A protein surface crowded with charges is awkward to bind. Water already serves those groups well, so a binder has to repay each one it covers with a well-placed hydrogen bond or an opposite charge. This site on endoribonuclease L-PSP posed just that problem, with aspartates, a lysine and an arginine arranged around a tyrosine, and only scattered greasy side chains to hold on to.

The target sequence was: MQPIHSALAPAAIGTYSQAVRCGDIVYLSGQIPLDPQTMQLCSDEIRLQINQVFDNLDAVCKAAGGSLANLVKLTVYLVDLNHFPLVNEAMTRYFDEPYPARAAIGVSALPRGAQVEIDGVMVLPASVQG

The starting design, a helical minibinder of 93 residues, was: SKASPRDLERIVDRAYRAFEEAGGRSYAPMRRILRAAARKYPDLKALFQDENDPVMELFDRLREIRERRGPGADAEEAKRLIREVLLEAARKN

Co-folded model of the target and the binder:
């Protein structure tokens, strides 16, 4: 198990890694919309929070040796599921087709009063032809 | 310190290249360039603190140009739009 760390994503301040790699698979911790420099929520506005979450995930994906394009699964946690279309809008800008597999789940609360959290799984492709 | 005109032009060129290398289809490469600029130059931090999200609007406009004119077409217009967004952010400093 190989831990992954990016200085461009919020530091891991507890008993977790930003991501861990096992073979070709990278498991990303959920990201909430913390600004990595201040470690505070970037904004009260849901659209800005969604963007910050994807920026944080992207930084971790880059540290793992890939990018958001290598995500194969995302789980989206929303305090208000009415915000799900806003996640869809952001994903049309952060991802190209085909989109990663996805679940969206309503929750009663998220850490630090965040309105959105997203975790994911990356697969880093082998460079060898089969 | 503040971004000089030479710094701004370098950021414009890098942001446009990142946008075009991503095929105009992914926001993340250009956004990474602009976020790095906002971290390095304090007068550009409004790029990511403005609730009107000028970087997202910029991306949408650049994507529209590319869809209309094709890859690499109107590079000068695209760079002008990027430059305008940077100058406005610096003015709001």

Its second helix offered R31, R32 and R35 to the target's D55 and D58, while M56, F59 and D60 on its fourth helix gathered around the target's R93. All structures here were modelled, and every effect on binding came from a calculation on the interface rather than from an experiment. Each mutant was built on the running best and compared with it.

The first mutant, R31H, was predicted to impair binding severely. The binder's arginine had formed a salt bridge with target D55 and a hydrogen bond with target Y94, resting against both. With histidine, the binder could not be placed reliably. A shorter, mostly neutral side chain probably could supply neither the reach nor the charge.

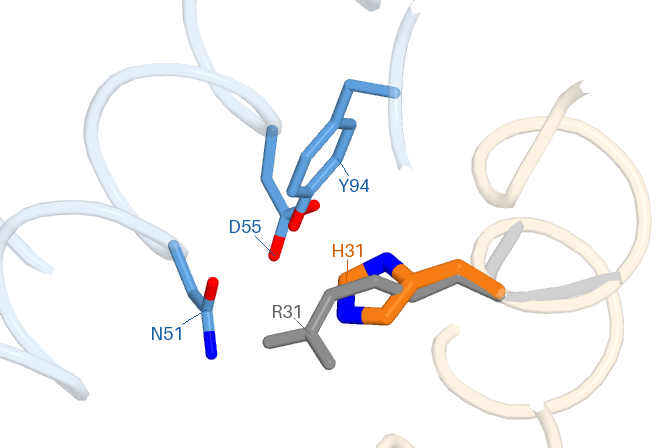
R31H overlaid on the earlier pose near target N51, D55 and Y94, with the old side chain gray, the new one orange and target residues blue. These views use one predicted model apiece and draw its polar contacts as dashes; the text follows the consensus of the predictions, so the two can differ.

S26N, in the loop before the second helix, improved predicted binding and became the running best. Serine had hydrogen-bonded to the backbone of target Y94, whereas asparagine bonded to target D58. The binder shifted, settling its A28 against target D55, D58 and Y94 and giving up a few contacts, including the hydrogen bond from its R31 to that tyrosine. The gain may have owed as much to this reseating as to the new bond.

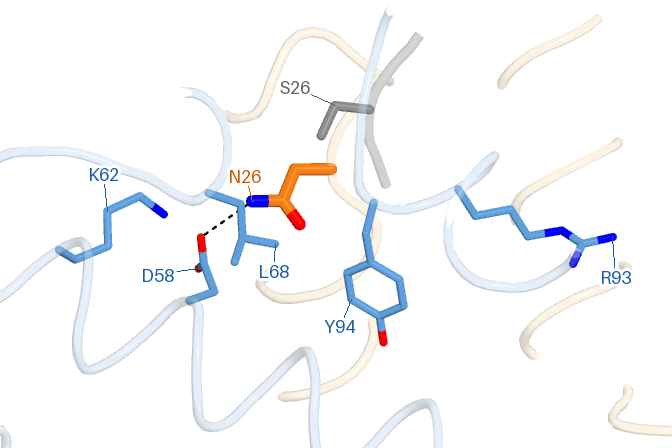
S26N beside target D58, K62, L68, R93 and Y94.

At the same position, N26Y caused a large predicted loss of binding. The asparagine that bonded to target D58 was gone, and no dependable arrangement of the complex emerged. A rigid aromatic ring may have been too bulky for this loop to sit well.

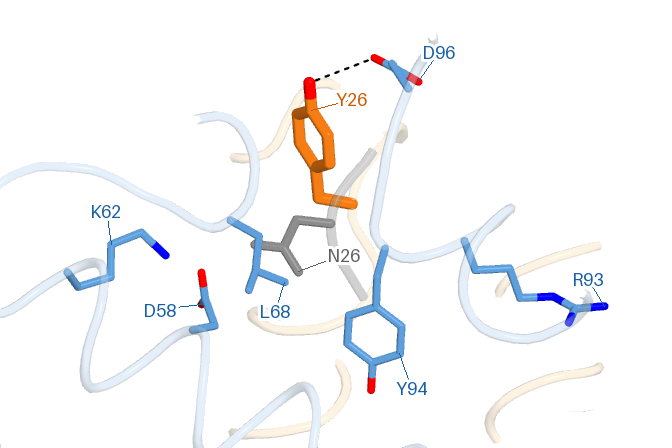
N26Y with target D58, K62, L68, R93, Y94 and D96.

Combining N26F with A28E was also expected to impair binding greatly, and left the binder's placement uncertain. Its small A28 had sat against target D55 and D58, so a glutamate there would plausibly meet both crowding and repulsion. The phenylalanine could equally have been responsible.

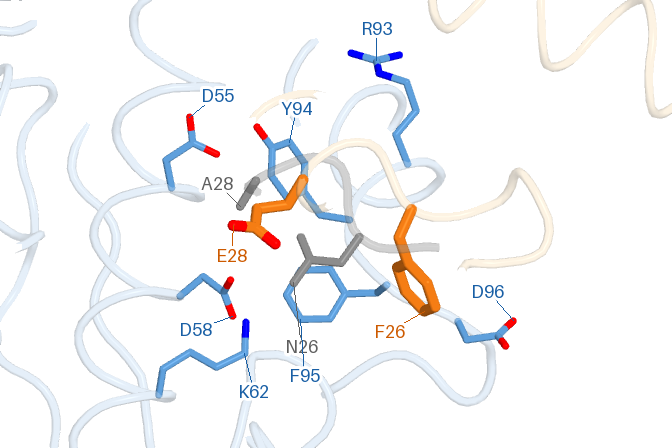
N26F and A28E among target D55, D58, K62, Y94 and their neighbors.

The next mutant, P29L with E51D, was predicted to impair binding. The binder's P29 had only grazed target D58 and K62, and its loop residue E51 had only brushed target E45. Such light contacts did not explain the result, and the mutant gave no trustworthy model to inspect. Proline might have helped shape the start of the second helix.

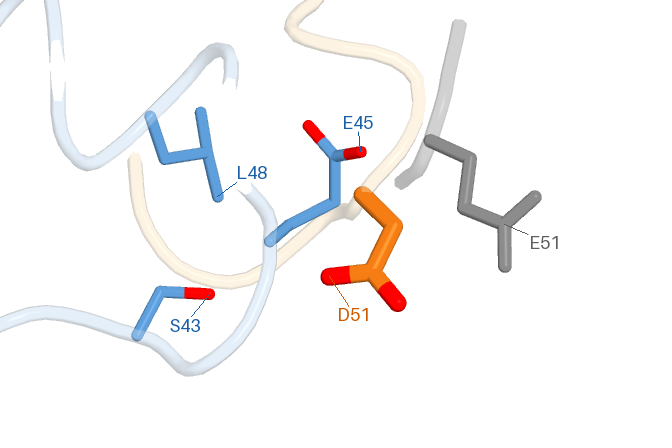
E51D near target S43, E45 and L48.

N26L left predicted binding essentially unchanged. Leucine traded the hydrogen bond to target D58 for contact with target F95 and D96. As the binder shifted, its R31 regained the bond to target Y94, while its A28 drew away from target D55 and D58. The gains and losses seemed to cancel, and asparagine stayed.

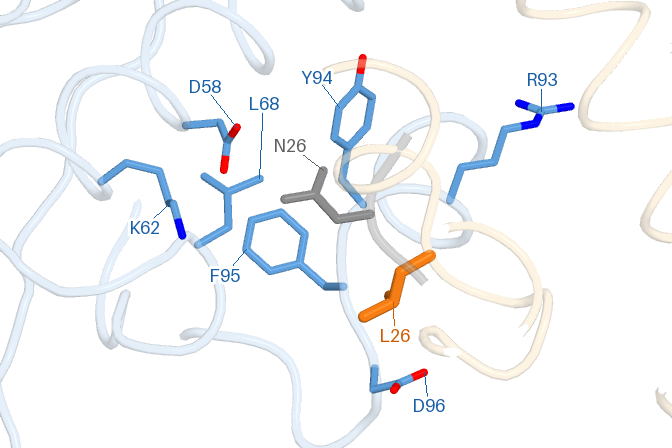
N26L amid target residues including D58, Y94, F95 and D96.

Together, R31Y and R39H sharply impaired binding in the prediction. Two salt bridges were at stake, from binder R31 to target D55 and from binder R39 to target D35, and the mutant found no convincing fit. The earlier histidine substitution made the loss of R31 the likelier cause, since tyrosine also lacks a positive charge.

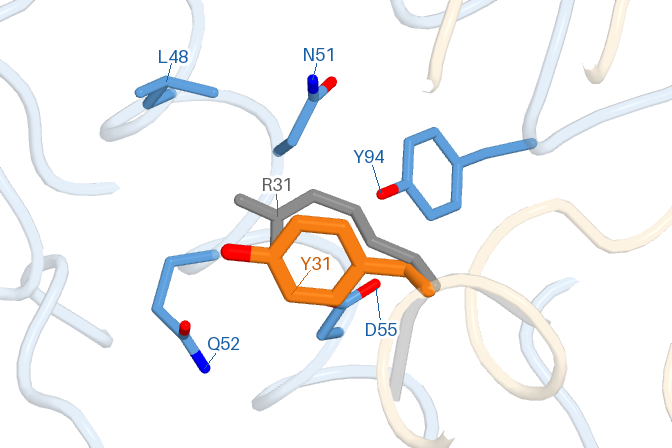
R31Y overlaid on the earlier pose, with target L48, N51, Q52, D55 and Y94.

R25K paired with R39H was predicted to improve binding greatly, and both mutations were carried forward. In the loop, lysine kept the salt bridge to target D96. On the second helix, histidine replaced the salt bridge to target D35 with a hydrogen bond and still leaned on target Q37. The binder's R35 also came to rest against target Q52. The more compact side chains may have fitted these edges of the site better, but such modest changes did not fully explain so large a gain, and neither mutation could be credited alone.

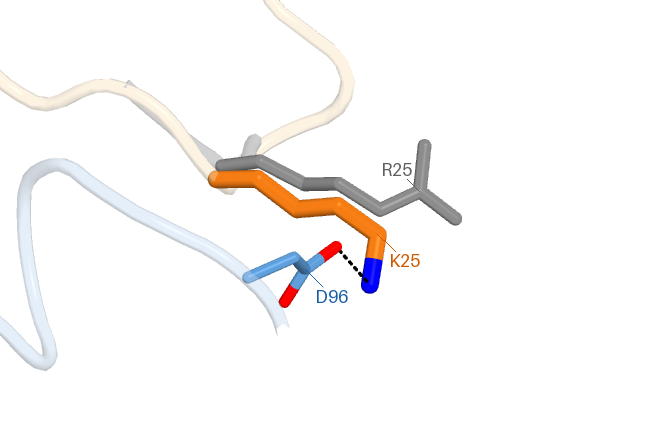
R25K next to target D96.

For N26F with H39Q, computed binding fell steeply. Glutamine preserved the histidine's contacts with target D35 and Q37. Phenylalanine lay against target Y94, F95 and D96 without bonding to D58, while the binder's K25 and A28 lost close contact with target D96 and D55, respectively. Suspicion fell on the ring, as with tyrosine earlier, although the glutamine could not be cleared.

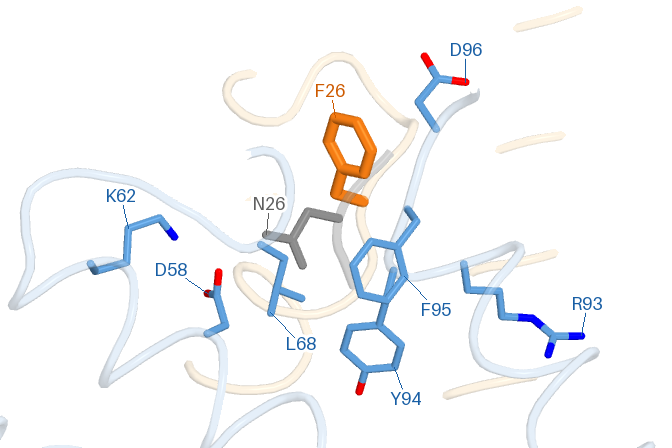
N26F with nearby target residues, including D58, Y94, F95 and D96.

A28L with H39R was likewise predicted to impair binding heavily. Leucine reached target L68, but the binder moved, breaking the salt bridge from its K25 to target D96 and the hydrogen bond from its N26 to target D58. The restored arginine touched target L8 instead of D35 and Q37. One reading was that extra bulk at position 28 had levered the helix out of place.

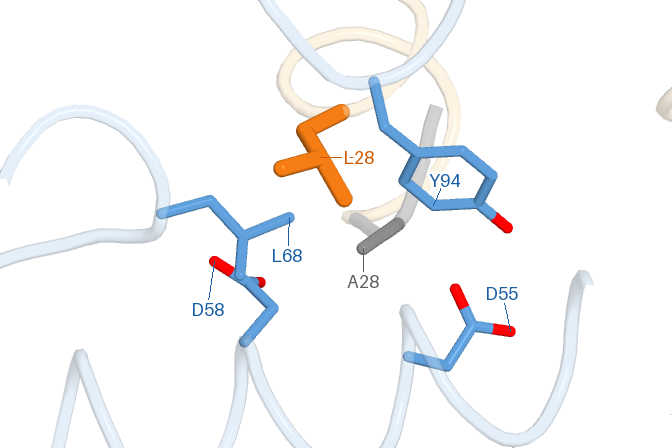
A28L facing target D55, D58, L68 and Y94.

A mutant carrying R31A and D60E showed a large drop in predicted binding, with no reliable bound structure. Alanine could not replace the salt bridge to target D55, while glutamate kept the charge that had paired with target R93 but lengthened its tether. Losing the arginine could have been enough, so the effect of D60E remained unknown.

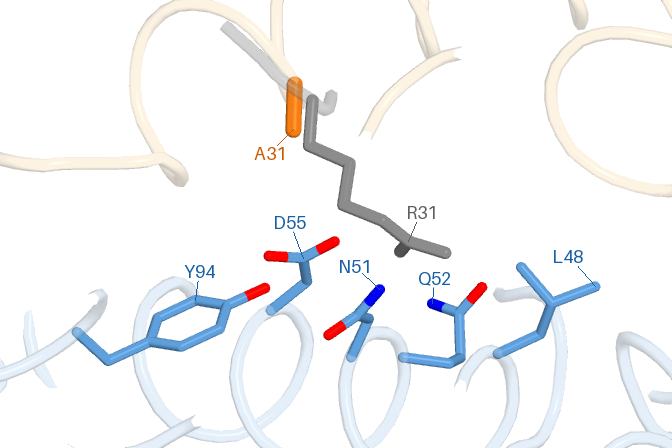
R31A beside target L48, N51, Q52, D55 and Y94.

R31F plus D53L was expected to impair binding severely too. The binder's loop residue D53 had rested on target L48, a reasonable neighbor for a leucine, but the complex was too uncertain to show such a pairing. Phenylalanine offered target D55 no charge, which suggested that bulk alone could not do the arginine's job.

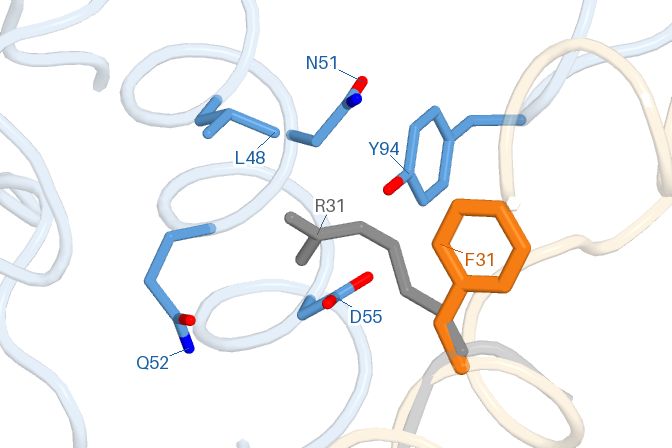
R31F overlaid on the earlier pose, with target L48, N51, Q52, D55 and Y94.

With A22E and Y27A, predicted binding improved, and the pair joined the running best. Position 22, on the first helix, had made no lasting contact, but glutamate there formed a salt bridge with target K62. At position 27, alanine gave up the ring's contacts with target N51 and R93, yet still touched Y94 and kept the hydrogen bond to R93, which ran between backbones and needed no side chain. The binder's R31 and D53 gained hydrogen bonds to target Y94 and N51, respectively. The ring appeared dispensable here, though whether removing it helped was unresolved.

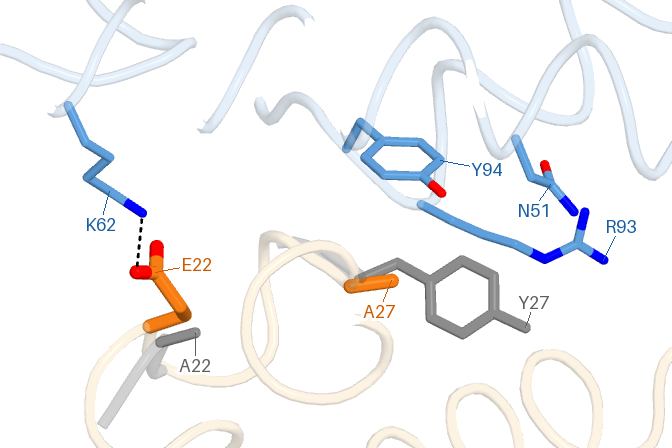
A22E and Y27A with target N51, K62, R93 and Y94.

The charge reversal E51R made no appreciable difference to predicted binding and was not kept. It turned a close approach between two acids, binder E51 and target E45, into a salt bridge. That looked favorable on paper, but water may have screened both the repulsion and the attraction at this loop.

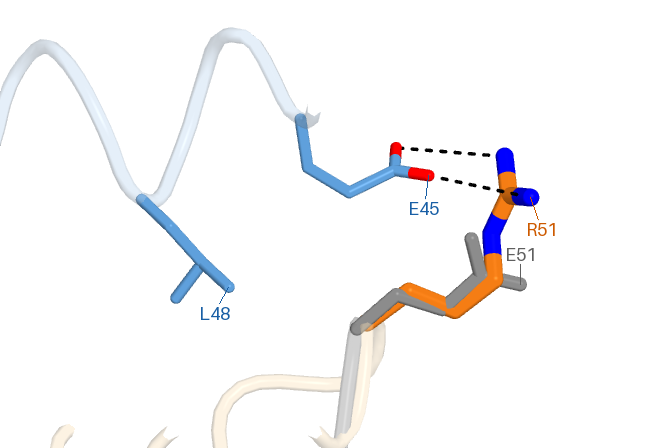
E51R near target E45 and L48.

When R31V accompanied E51R, binding was predicted to suffer badly. The salt bridge to target E45 formed again, but valine made no consistent contact where arginine had engaged target N51, D55 and Y94. Because E51R alone had been neutral, the loss pointed to R31V.

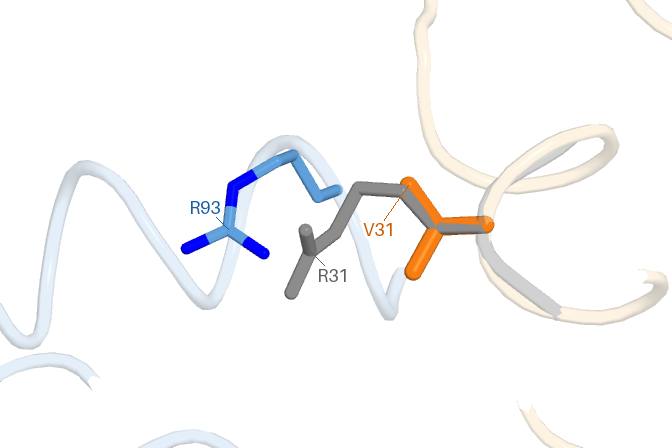
R31V with the earlier binder overlaid on the new pose, and target R93 drawn.

R32N with H39L impaired computed binding. The binder's R32 had paired with target D58, bonded to the backbone of D55 and touched L8 and A59, whereas asparagine scarcely reached D55. Leucine stayed against target Q37 but could not hydrogen-bond to D35. Both mutations removed a partner for a target acid, and either could have mattered.

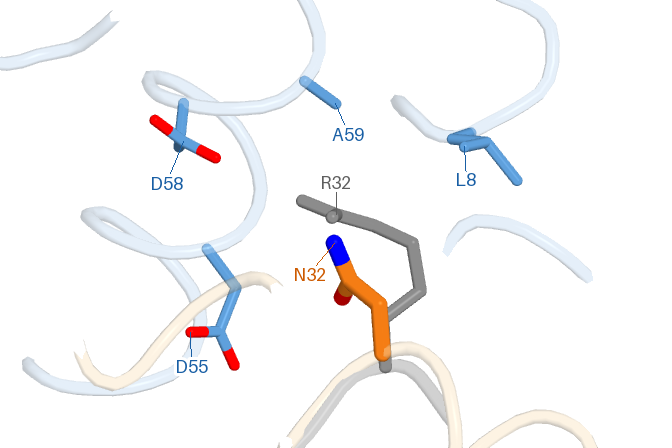
R32N among target L8, D55, D58 and A59.

A large predicted impairment followed from P29I with F59L, and the binder's position became uncertain. Its F59 had lain against target R93, and an aromatic face can attract an arginine's charge in a way that leucine cannot. However, both mutants that replaced the binder's P29 had lost ground, so altered helix geometry was also plausible.

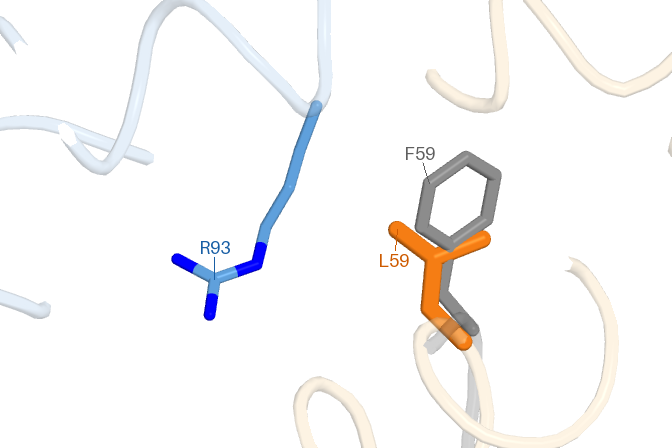
F59L overlaid on the earlier pose beside target R93.

H39K with E51Y was predicted to impair binding substantially. Lysine formed a salt bridge with target D35 and remained against Q37, while tyrosine rested on target E45 without the former charge repulsion. These reasonable-looking contacts did not account for the loss.

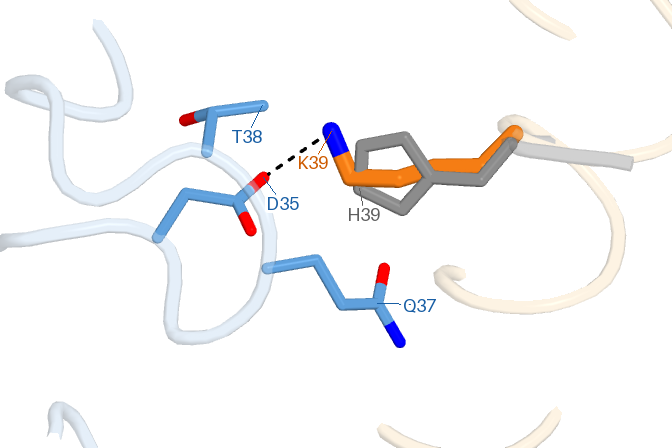
H39K near target D35, Q37 and T38.

The best design overall therefore carried A22E, R25K, S26N, Y27A and R39H, and was predicted to bind far better than the start, with a confidently modelled interface. Its sequence was: SKASPRDLERIVDRAYRAFEEEGGKNAAPMRRILRAAAHKYPDLKALFQDENDPVMELFDRLREIRERRGPGADAEEAKRLIREVLLEAARKN

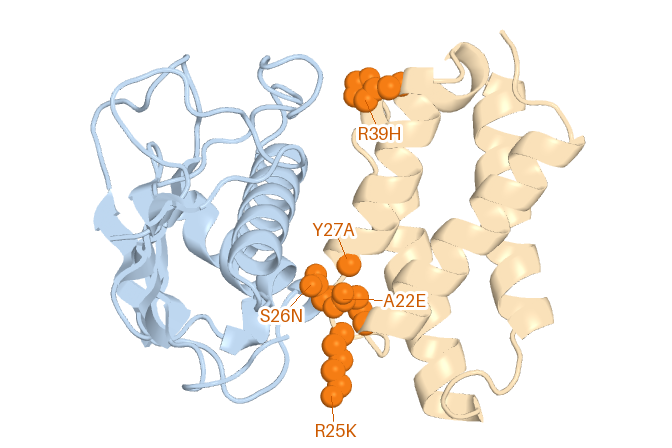
The final complex, with the target pale blue, the binder pale orange and side chains that differ from the start as orange spheres.

For this target, the predictions favored a helix that presented arginines to the central acids. Binder R31, engaging target D55, N51 and Y94, had the strongest support, since every mutant lacking it fared far worse. Binder R32 served target D58 alongside it. The models also favored a small residue at binder position 28 and proline at 29, and kept F59 and D60 around target R93, although the evidence for these and for R32 came only from paired mutations.

Toward the edges, the favored binder had glutamate at 22 for target K62, lysine at 25 for target D96 and histidine at 39 for target D35 and Q37. Alanine sufficed at 27, where the backbone made the hydrogen bond, and either asparagine or leucine suited 26. The predictions argued against aromatic rings at 26, probably against bulk or negative charge at 28, and above all against giving up R31, whose loss an extra salt bridge at the rim did not repay.